Engineer: The target is a YCII-related domain-containing protein from Pseudomonadota, and the binder is an antibody Fv with a heavy chain (HC) and a light chain (LC). Residues are numbered straight along each chain, not by an antibody scheme.
Target sequence: MKYYLCKYIPPRADFLPTMSSDERTWMQQHGAYMDDLLEKGVIVAHGPVMDPAGGYGVSLYQIADDGDIAAYTSQDPIVKNGAGHYEHYPMLQLHSRG
Starting design, HC and LC: VH: EVQLQESGPSLVKPSQTLSLTCSVTGDSLTSKYVSWIRKFPGNKLEYMGYIAYYDETFYHPSLKSRISITRDTSKNQHYLQLSSVTTEDTATYYCANGALQYWGEGTLVTVSA VL: DIVLTQSPATLSVTPGDSVSLSCRASQSVSSFLHWYQQKSHESPRLLIKYASTRVSGIPSRFSGSGSGTDFTLSINSVETEDFGMYFCQQDLTAPETFGGGTKLEIK

Co-folded model of the target and the binder:
């Protein structure tokens, strides 16, 4: 297994308070995608981070050694619709309640 | 708002490499995520793969050994290469954005001896 | 791979009829199921995204329903421009897959 911290970066700093109706739909489907990955055990946790410099999303991945992290994050509806991007940070280990 | 157009040869011989170009105009964020899809005779659609933000790629597992998707951001062009083609690769090839909402017109490629 | 099975394979109707097209997934795709129309010599056109959200500019006679594994595209009062192929597509689980299509043709 290998592990990643993935950071979803919105397209602009004031994204959450200024979302259009389309952007709100994509955010809802982003949540559904994350919940599906959580149920499948691909991620162990996810959630939004409040940062005064601009909010972002975080998710903690555990994938097969031959897996491609970008394959998971590029399938996120919010990325596919052009509403932000991900940064992927390899983790040395990940401890979770499971 | 986003326009895509495929171009390339319409006839390719078996064992050669199929090379196609997708020219993209419009919104810069959606133009950086391009998918390739093909439609076989008999109306079967196959998702081939994509290139996305920061040049991340995905290739369908059945094509992974033969496919390459690249781009030149200075020209707003994306490239599909499929090596070692057979007659089974005869299809109409499309490029589209990541959400498959905006599609090119498609280009028929025939693989024939 | 998630298999999407569309039925019927062909649907012959008269303009003005109302029809329903079925798409079944081999495992849950949640709401990540999309519907396309493709007429002869044209590119696919996205009609419905995320099972039930009609794309801007698509006539209101088109509607989608379902979640999980069973999905329906409904066309209320078919018009002559509606004849052609209809495909469902899922993008929850890679690789993304399409159904085999339903041909809507004039009787």
């Amino acid at each position: 297994m290998k592990y990643y911290l993935c950071k979803y970066i919105p397209p602009r700093a004031d994204f959450l308070p200024t979302m259009s109706s389309d952007e709100r739909t994509w955010m809802q489907q982003h949540g559904a995608y994350m919940d599906d990955l959580l149920e499948k055990g691909v991620i162990v946790a996810h959630g939004p981070v409040m940062d005064p410099a601009g909010g972002y999303g975080v998710s903690l991945y555990q994938i097969a050694d031959d897996g491609d992290i970008a394959a998971y994050t590029s399938q996120d509806p919010i990325v596919k619709n052009g509403a932000g991007h991900y940064e992927h940070y390899p983790m040395l280990q990940l401890h979770s309640r499971g | 708002e986003v326009q895509l157009q495929e171009s390339g040869p319409s006839l390719v011989k078996p064992s050669q490499t199929l090379s196609l170009t997708c020219s993209v105009t419009g919104d810069s964020l959606t133009s950086k995520y391009v998918s390739w899809i093909r439609k076989f005779p008999g109306n079967k659609l196959e998702y081939m793969g994509y290139i996305a933000y920061y040049d991340e790629t995905f290739y369908h597992p059945s094509l992974k050994s033969r496919i390459s998707i690249t781009r030149d951001t200075s020209k707003n062009q994306h490239y599909l290469q499929l090596s070692s083609v057979t007659t089974e690769d005869t299809a109409t090839y499309y490029c589209a954005n990541g959400a498959l909402q905006y599609w090119g017109e498609g280009t028929l490629v025939t693989v024939s001896a | 791979d998630i298999v999407l099975t569309q039925s019927p394979a062909t649907l012959s109707v008269t303009p003005g009829d109302s029809v329903s097209l079925s798409c079944r997934a081999s495992q849950s795709v949640s709401s990540f199921l999309h519907w396309y129309q493709q007429k002869s010599h044209e590119s696919p056109r996205l009609l419905i995204k995320y099972a039930s959200t009609r794309v801007s500019g698509i006539p209101s006679r088109f509607s989608g329903s379902g979640s999980g594994t069973d999905f329906t595209l409904s066309i209320n009062s078919v018009e002559t421009e509606d004849f052609g192929m209809y495909f469902c597509q899922q993008d929850l689980t890679a690789p993304e897959t399409f159904g085999g299509g339903t041909k809507l043709e004039i009787k």
How does that design sit?

Analyst: It straddles a helical surface of the target. On the HC side, Tyr33 in CDR-H1 packs on target Ser74, Val79 and Lys80 and hydrogen-bonds to the Ser74 backbone. CDR-H2 supplies Tyr50 against Ser74, Glu56 against Ala70, and Tyr53 and Tyr54 against His85, while Ala99 in CDR-H3 pairs backbone to backbone with Lys80. On the LC side, Phe32 and Leu92 cover the patch around target Tyr33, Tyr50 packs on Gln29 and Pro77, Ser31 hydrogen-bonds to Gln29, and Asp91 and Glu96 both form salt bridges with Lys80. Structures and binding changes alike are computed here; no experiment has confirmed any of them.

Engineer: First round: HC Tyr54Thr/LC Ser31Gln. Tyr54 packs on and hydrogen-bonds to target His85; Ser31, in CDR-L1, hydrogen-bonds to Gln29. What's this pair likely to do to binding?

Analyst: Likely diminish it. Neither new side chain can be placed reliably. Threonine is smaller than tyrosine and has no ring to lay on His85, which may contribute, but the two replacements aren't separated. The starting design remains the running best.

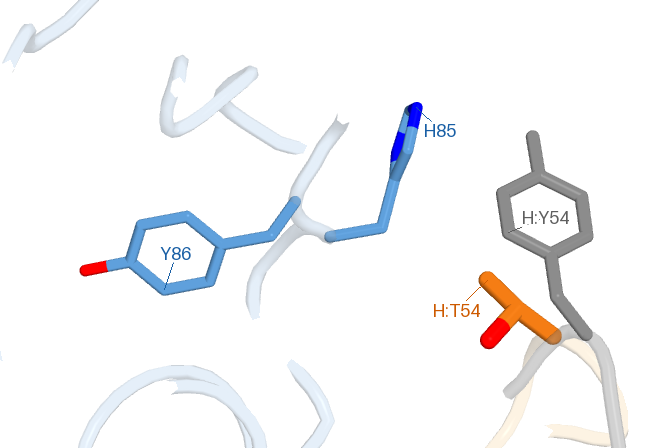
HC Tyr54Thr near target His85 and Tyr86, with the old side chain in gray, the new one in orange and the target in blue. The close-ups each come from a single predicted structure, whose polar contacts are dashed; the text follows the consensus of the predictions, so the two can differ.

Engineer: Next, LC Asp91His/Glu96Phe, both in CDR-L3. Each old residue forms a salt bridge with target Lys80. Does the pair confer improved recognition of the target?

Analyst: No; recognition is predicted to worsen, and by a lot. The model settles on no dependable position for either new residue. The likely reason is charge: two acids facing a lysine are gone, and phenylalanine cannot replace that attraction. The starting design stays.

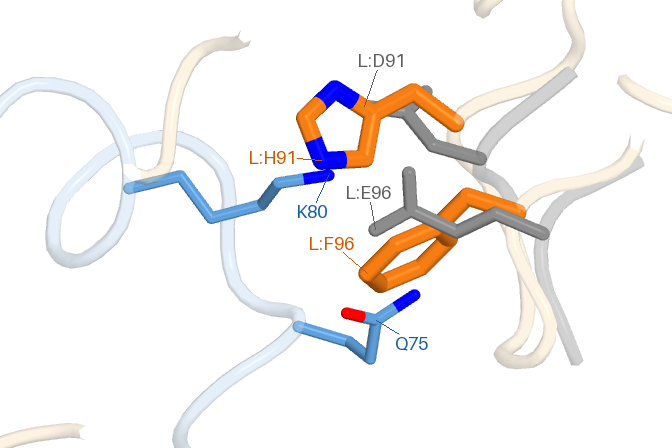
LC Asp91His/Glu96Phe laid onto the earlier design's pose, near target Gln75 and Lys80.

Engineer: HC Tyr53Ser/LC Leu92Arg. Tyr53 packs on target His85, and Leu92 packs on Tyr33 and Asp36. If you have time, could you check for me whether this gives the target a stronger partner than the running best?

Analyst: No, an equivalent one by prediction. Ser53 makes no steady contact. Arg92 forms a salt bridge with Asp36 but also lies near Lys40, a like charge. Elsewhere, LC Ser31 loses its bond to Gln29, and LC Phe32 trades Ala32 and Pro77 for Asp36. Gains and losses may roughly cancel. The replacements aren't carried forward.

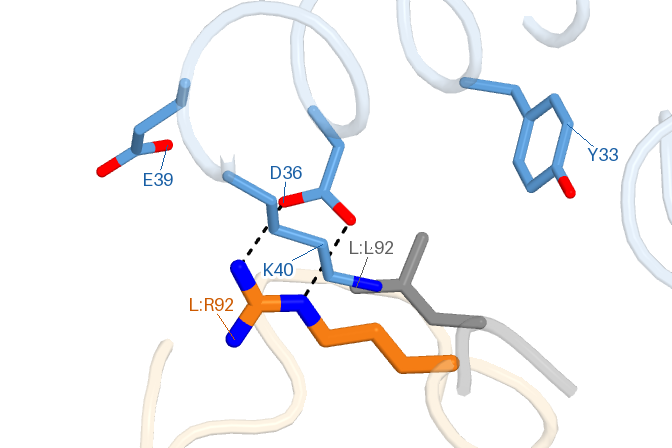
LC Leu92Arg near target Tyr33, Asp36, Glu39 and Lys40.

Engineer: LC Leu92His/Glu96Ser, again in CDR-L3. Leu92 covers target Tyr33 and Asp36; Glu96 pairs with Lys80. Would this variant bind the target less well than the running best?

Analyst: Yes, less well, according to the prediction. Both new side chains are left without a trustworthy placement. Serine carries no charge to offer Lys80, a plausible part of the loss, though histidine's share can't be split off. The starting design is kept.

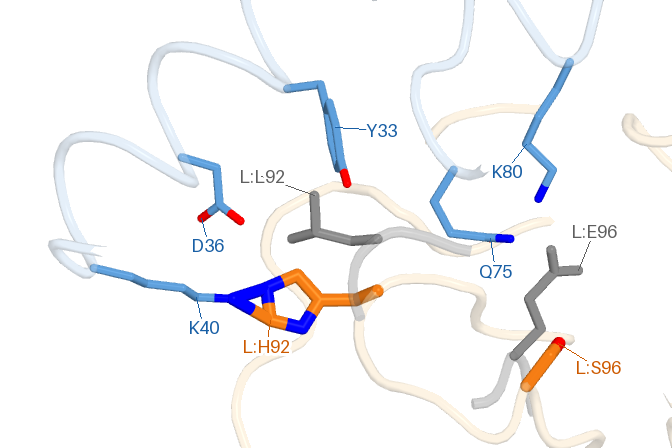
LC Leu92His/Glu96Ser near target Tyr33, Asp36, Lys40, Gln75 and Lys80.

Engineer: Three together: HC Leu29Ile/LC Ser31Met/LC Tyr50Phe. HC Leu29, in CDR-H1, only grazes target Gly82. LC Ser31 hydrogen-bonds to Gln29, and LC Tyr50, in CDR-L2, packs on Gln29 and Pro77. I would be grateful to learn whether the variant is expected to keep, gain or lose binding to the target.

Analyst: Likely to lose binding, heavily. None of the three can be positioned with confidence. Methionine lacks serine's hydroxyl, so the polar link to Gln29 has no obvious substitute; how much each replacement costs is unknown. No change to the running best.

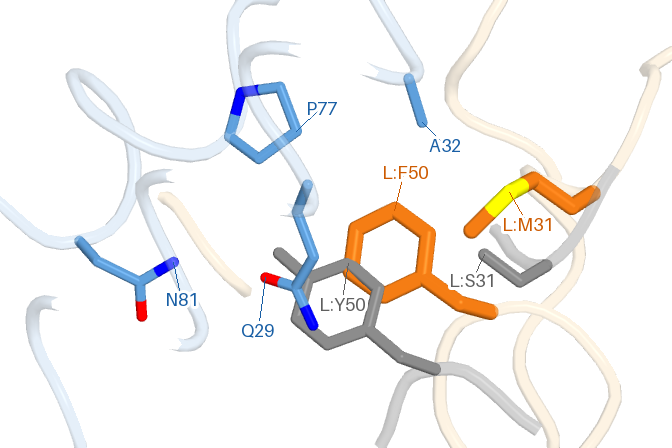
LC Tyr50Phe/Ser31Met near target Gln29, Ala32, Pro77 and Asn81.

Engineer: HC Ala52Lys/LC Tyr50Thr. HC Ala52, in CDR-H2, lies lightly against target Ser74, and LC Tyr50 packs on Gln29 and Pro77. Choose one label: beneficial, detrimental, or neutral.

Analyst: Detrimental, strongly so in the prediction. Neither residue finds a reliable position. Size may matter at both sites: lysine is much bulkier than alanine, and threonine much smaller than tyrosine. The starting design still leads.

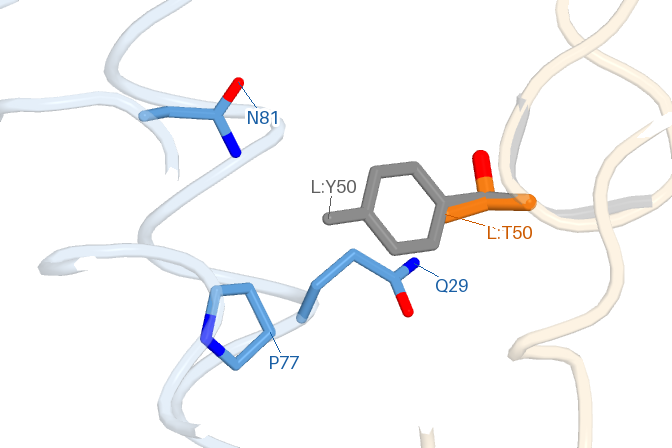
LC Tyr50Thr laid onto the earlier design's pose, near target Gln29, Pro77 and Asn81.

Engineer: HC Tyr54His/LC Ala94Leu. HC Tyr54 packs on and hydrogen-bonds to target His85; LC Ala94, in CDR-L3, just brushes Gln75. What's this likely to do to binding?

Analyst: Likely enhance it, by a large margin. LC Leu94 now packs on Gln75, as its larger side chain would allow. HC His54 makes only light contact with His85 and Tyr86, so the contacts don't show what it contributes. Both replacements are carried forward into a new running best.

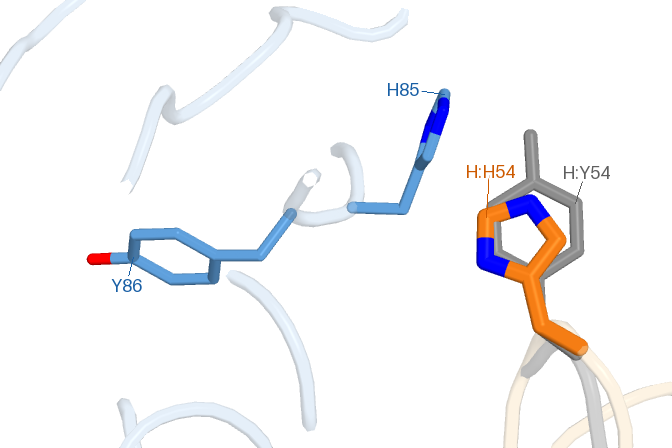
HC Tyr54His near target His85 and Tyr86.

Engineer: On that design, LC Phe32Glu/Asp91His. Phe32, in CDR-L1, packs on target Ala32, Tyr33 and Pro77. Asp91 forms its salt bridge with Lys80 and a backbone hydrogen bond to Gln75. Does the pair confer improved recognition of the target?

Analyst: No, recognition is expected to worsen. The whole pose shifts. Glu32 packs on Tyr33 and Asp36, with its negative charge close to Asp36's, and His91 makes only glancing contacts with Tyr33, Gln75 and Lys80. HC Leu29, Tyr50 and Gly98 pick up contacts, while HC Glu56 and Ala99 lose packing. Unfavorable charge is the likeliest complaint at both positions. The running best stands.

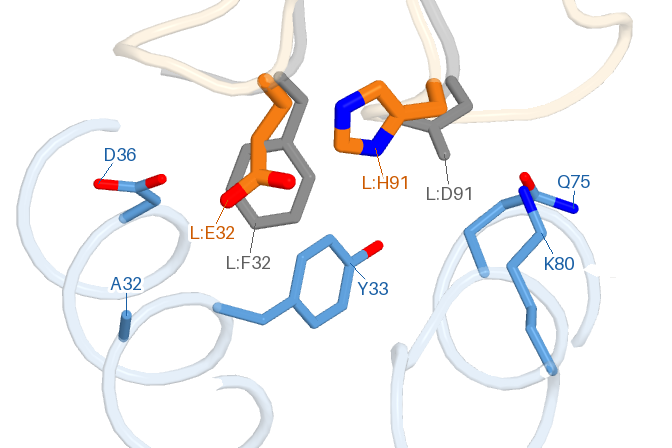
LC Phe32Glu/Asp91His, with the old binder laid onto the new pose, near target Ala32, Tyr33, Asp36, Gln75 and Lys80.

Engineer: HC Tyr33Ile/LC Asp91Trp. HC Tyr33 packs on target Ser74, Val79 and Lys80 and hydrogen-bonds to the Ser74 backbone and to Gln75. LC Asp91 holds Lys80 and Gln75. Could you check, time permitting, whether this makes a stronger partner than the running best?

Analyst: No, a much weaker one, by prediction. The model commits to no position for either newcomer. Isoleucine can't hydrogen-bond through its side chain and tryptophan carries no negative charge, so both sites probably lose polar partners. Neither is kept.

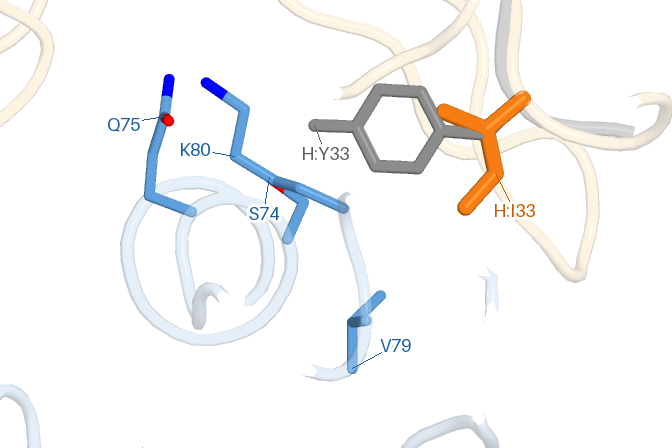
HC Tyr33Ile near target Ser74, Gln75, Val79 and Lys80.

Engineer: HC Thr30Gly/Glu56Asp. Thr30, in CDR-H1, makes slight contact with target Asn81 and Gly82. Glu56, in CDR-H2, packs on Ala70 and hydrogen-bonds to Ser74. Would this variant bind the target less well than the running best?

Analyst: No, it is predicted to bind better. Asp56 still packs on Ala70 but gives up the bond to Ser74, and Gly30 just skims Gly82. On paper that is fewer contacts, so they don't explain the gain. Both replacements join the running best.

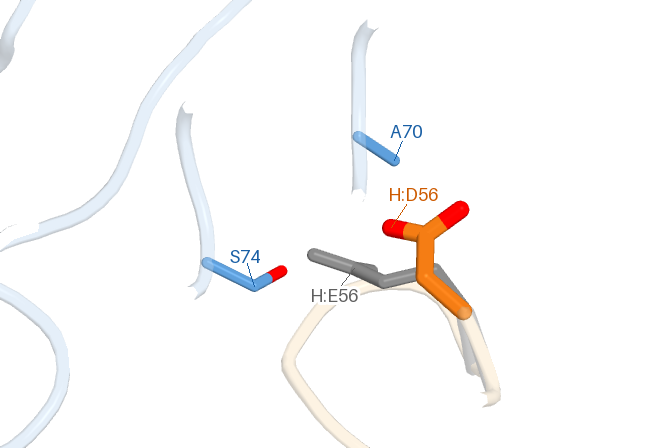
HC Glu56Asp near target Ala70 and Ser74.

Engineer: Still in CDR-H2: HC His54Lys/Asp56Arg/Phe58Tyr. His54 lightly touches target His85 and Tyr86, Asp56 packs on Ala70, and Phe58 has no steady contact. Is the variant expected to keep, gain or lose binding to the target?

Analyst: Likely to gain binding. Lys54 forms a salt bridge with Glu87. Arg56 packs on Ala70 and His88 and hydrogen-bonds to the Tyr86 backbone. Tyr58 still touches nothing steadily. HC Tyr53 also gains hydrogen bonds to His85 and Glu87, and LC Glu96 gains one to Gln75. Positive charge beside Glu87 is a sensible reason, though the three aren't tested apart. All three are carried forward.

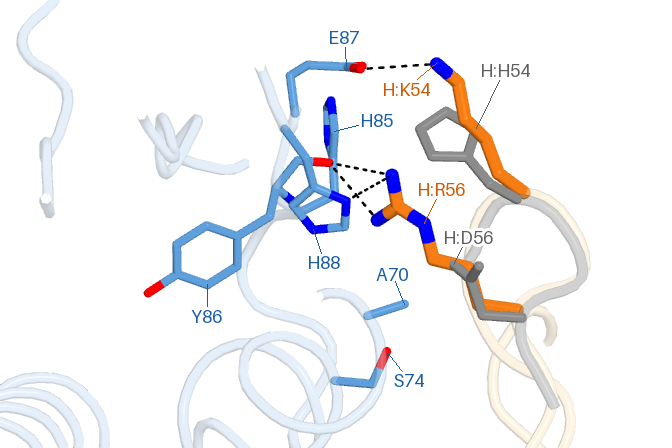
HC Asp56Arg/His54Lys near target Ala70, Ser74, His85, Tyr86, Glu87 and His88.

Engineer: HC Tyr33Asn/HC Tyr50Phe/LC Leu92Phe. HC Tyr33 packs on target Ser74, Val79 and Lys80 and bonds to the Ser74 backbone; HC Tyr50 packs on Ser74; LC Leu92 packs on Tyr33 and Asp36. One label, please: beneficial, detrimental, or neutral?

Analyst: Detrimental, with a large predicted loss. HC Asn33 keeps the bond to the Ser74 backbone but none of the packing. HC Phe50 still packs on Ser74. LC Phe92 moves to Asp36 and Lys40, and LC Phe32 lets go of Ala32. Asparagine's small, ringless side chain may account for the lost packing at position 33. The running best is unchanged.

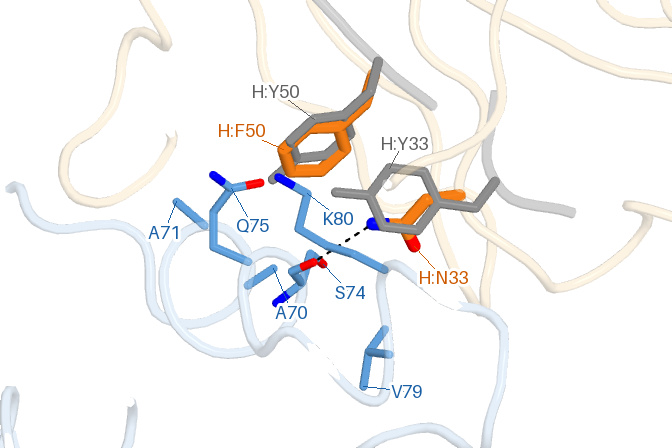
HC Tyr33Asn/Tyr50Phe near target Ala70, Ala71, Ser74, Gln75, Val79 and Lys80.

Engineer: HC Tyr53Phe/Asn97Ile. Tyr53 packs on target His85 and hydrogen-bonds to His85 and Glu87; Asn97, in CDR-H3, sits at the edge of Lys80. What's the pair likely to do to binding?

Analyst: Likely diminish it, greatly. Phe53 still packs on His85, but without a hydroxyl it can't make the hydrogen bonds. Ile97 has no steady contact. HC Lys54 also loses its salt bridge with Glu87, and HC Leu29 its packing on Gly82, while HC Tyr33 gains a bond to Gln75. The missing hydroxyl is a reasonable suspect, not an isolated one. Neither is adopted.

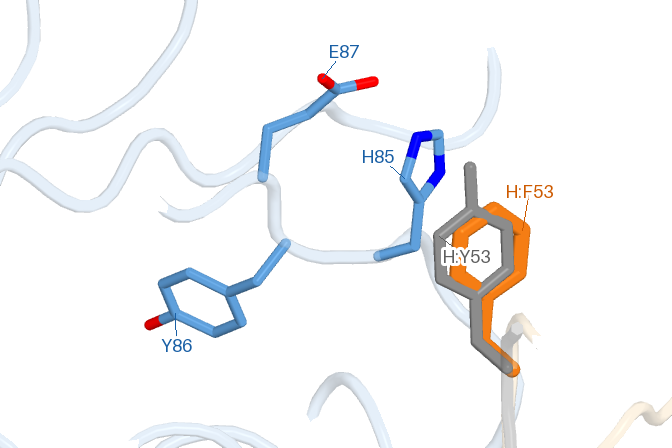
HC Tyr53Phe near target His85, Tyr86 and Glu87.

Engineer: HC Tyr53Ser/LC Phe32Leu. HC Tyr53 has those same contacts with His85 and Glu87, and LC Phe32 packs on target Ala32, Tyr33 and Pro77. Does this confer improved recognition of the target?

Analyst: No, recognition is predicted to worsen sharply. HC Ser53 only skirts Gly84 and His85, and LC Leu32 keeps Tyr33 alone. The Lys54 to Glu87 salt bridge goes again, though HC Tyr33 and Tyr50 gain hydrogen bonds to Gln75 and Ser74. Both sites swap an aromatic ring for something smaller, which probably costs coverage. The running best holds.

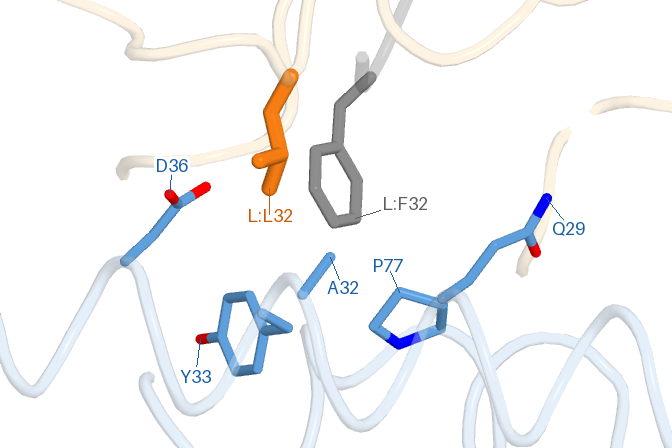
LC Phe32Leu near target Gln29, Ala32, Tyr33, Asp36 and Pro77.

Engineer: HC Gly98Ala/LC Asp91Leu. HC Gly98, in CDR-H3, barely meets target Lys80; LC Asp91 forms the salt bridge with Lys80 and the backbone bond to Gln75. Does it give the target a stronger partner than the running best?

Analyst: No, a far weaker one is expected. Neither replacement has a dependable position. Leucine is uncharged, so it can't answer Lys80, but the extra bulk at HC Gly98 may matter too. Neither goes forward.

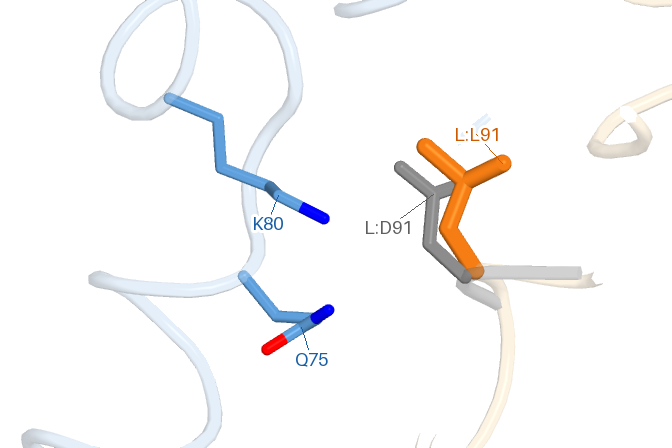
LC Asp91Leu laid onto the earlier design's pose, near target Gln75 and Lys80.

Engineer: HC Leu29Ile/LC Asp91Thr. HC Leu29 now packs on target Gly82, and LC Asp91 has the same two partners as before. Would the variant bind the target less well than the running best?

Analyst: Yes, far less well, by prediction. Both positions come out uncertain in the model. Threonine is polar but uncharged, so the pairing with Lys80 is again the likely casualty; isoleucine's part remains unclear. The running best survives.

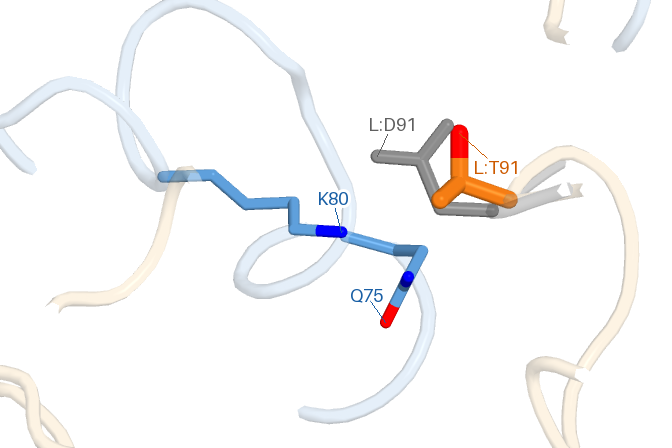
LC Asp91Thr laid onto the earlier design's pose, near target Gln75 and Lys80.

Engineer: HC Arg56Ala/HC Gln101Gly/LC Leu94Val. HC Arg56 packs on target Ala70 and His88 and bonds to the Tyr86 backbone. HC Gln101, in CDR-H3, touches Asn81 faintly, and LC Leu94 packs on Ala71 and Gln75. Should we expect binding to be kept, gained or lost?

Analyst: Likely lost, and by a wide margin. HC Ala56 only grazes Ala70 and Ser74, HC Gly101 touches nothing steadily, and LC Val94 keeps Gln75 but not Ala71. HC Tyr53's hydrogen bonds and HC Lys54's salt bridge vanish as well. Alanine is too short to replace arginine's reach, a likely factor among three. None is retained.

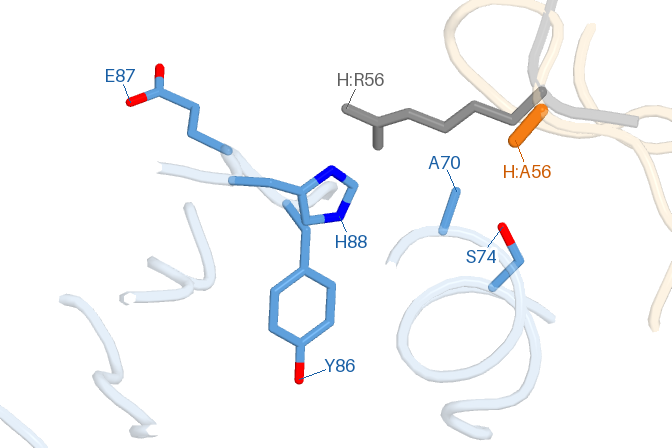
HC Arg56Ala near target Ala70, Ser74, Tyr86, Glu87 and His88.

Engineer: LC Ser31Gly/Phe32Ile, side by side in CDR-L1. Ser31 hydrogen-bonds to target Gln29; Phe32 packs on Ala32, Tyr33 and Pro77. Beneficial, detrimental, or neutral?

Analyst: Detrimental, with a large predicted drop. Neither new residue makes steady contact, and HC Tyr53 loses its bonds to His85 and Glu87. Glycine has no side chain to bond with, and isoleucine has no ring, so the light chain's grip here probably loosens. The running best is unchanged.

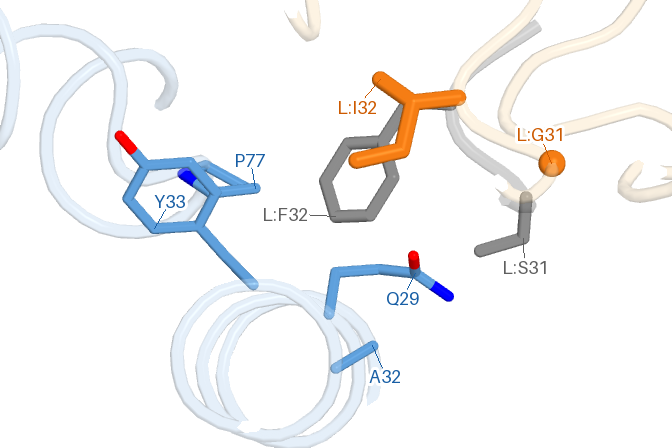
LC Phe32Ile/Ser31Gly near target Gln29, Ala32, Tyr33 and Pro77.

Engineer: So which design comes out on top?

Analyst: The one from the His54Lys/Asp56Arg/Phe58Tyr round. Relative to the start it carries HC Thr30Gly, Tyr54Lys, Glu56Arg and Phe58Tyr, plus LC Ala94Leu, and it is predicted to bind far better.
Final design, HC and LC: VH: EVQLQESGPSLVKPSQTLSLTCSVTGDSLGSKYVSWIRKFPGNKLEYMGYIAYKDRTYYHPSLKSRISITRDTSKNQHYLQLSSVTTEDTATYYCANGALQYWGEGTLVTVSA VL: DIVLTQSPATLSVTPGDSVSLSCRASQSVSSFLHWYQQKSHESPRLLIKYASTRVSGIPSRFSGSGSGTDFTLSINSVETEDFGMYFCQQDLTLPETFGGGTKLEIK

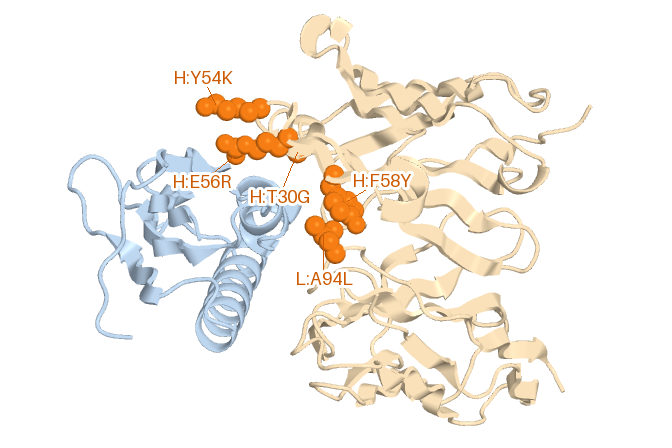
The whole final complex, target in pale blue and binder in pale orange, with the side chains that differ from the start as orange spheres.

Engineer: What does this target want from a binder?

Analyst: The predictions favor acids opposite target Lys80. Every replacement of LC Asp91 (His, Trp, Leu, Thr) and of LC Glu96 (Phe, Ser) comes out worse, always with a partner change, so keep both acidic.

They also favor aromatic residues at HC Tyr33 and LC Phe32. Isoleucine or asparagine at the first, and glutamate, leucine or isoleucine at the second, all accompany losses. LC Tyr50 and Ser31 look best left alone too, since even phenylalanine at 50 appears only in a losing combination.

Near Glu87 and the Tyr86 backbone, basic side chains at HC 54 and 56 suit the final design. HC Tyr53 depends on context: serine there is tolerated in the starting design alongside LC Leu92Arg, yet both later replacements fall in strongly losing pairs once Tyr53 bonds to Glu87. Keep the tyrosine, hydroxyl included.

At LC 94, leucine's packing on Gln75 goes with a large gain. LC 92 is less clear: arginine comes out even, while histidine and phenylalanine sit in losing sets.

What to avoid, then, is uncharged residues facing Lys80, small ones where aromatic rings cover the helices, and negative charge beside Asp36. Because nearly every round combines replacements, these are leanings to test one at a time, not settled rules.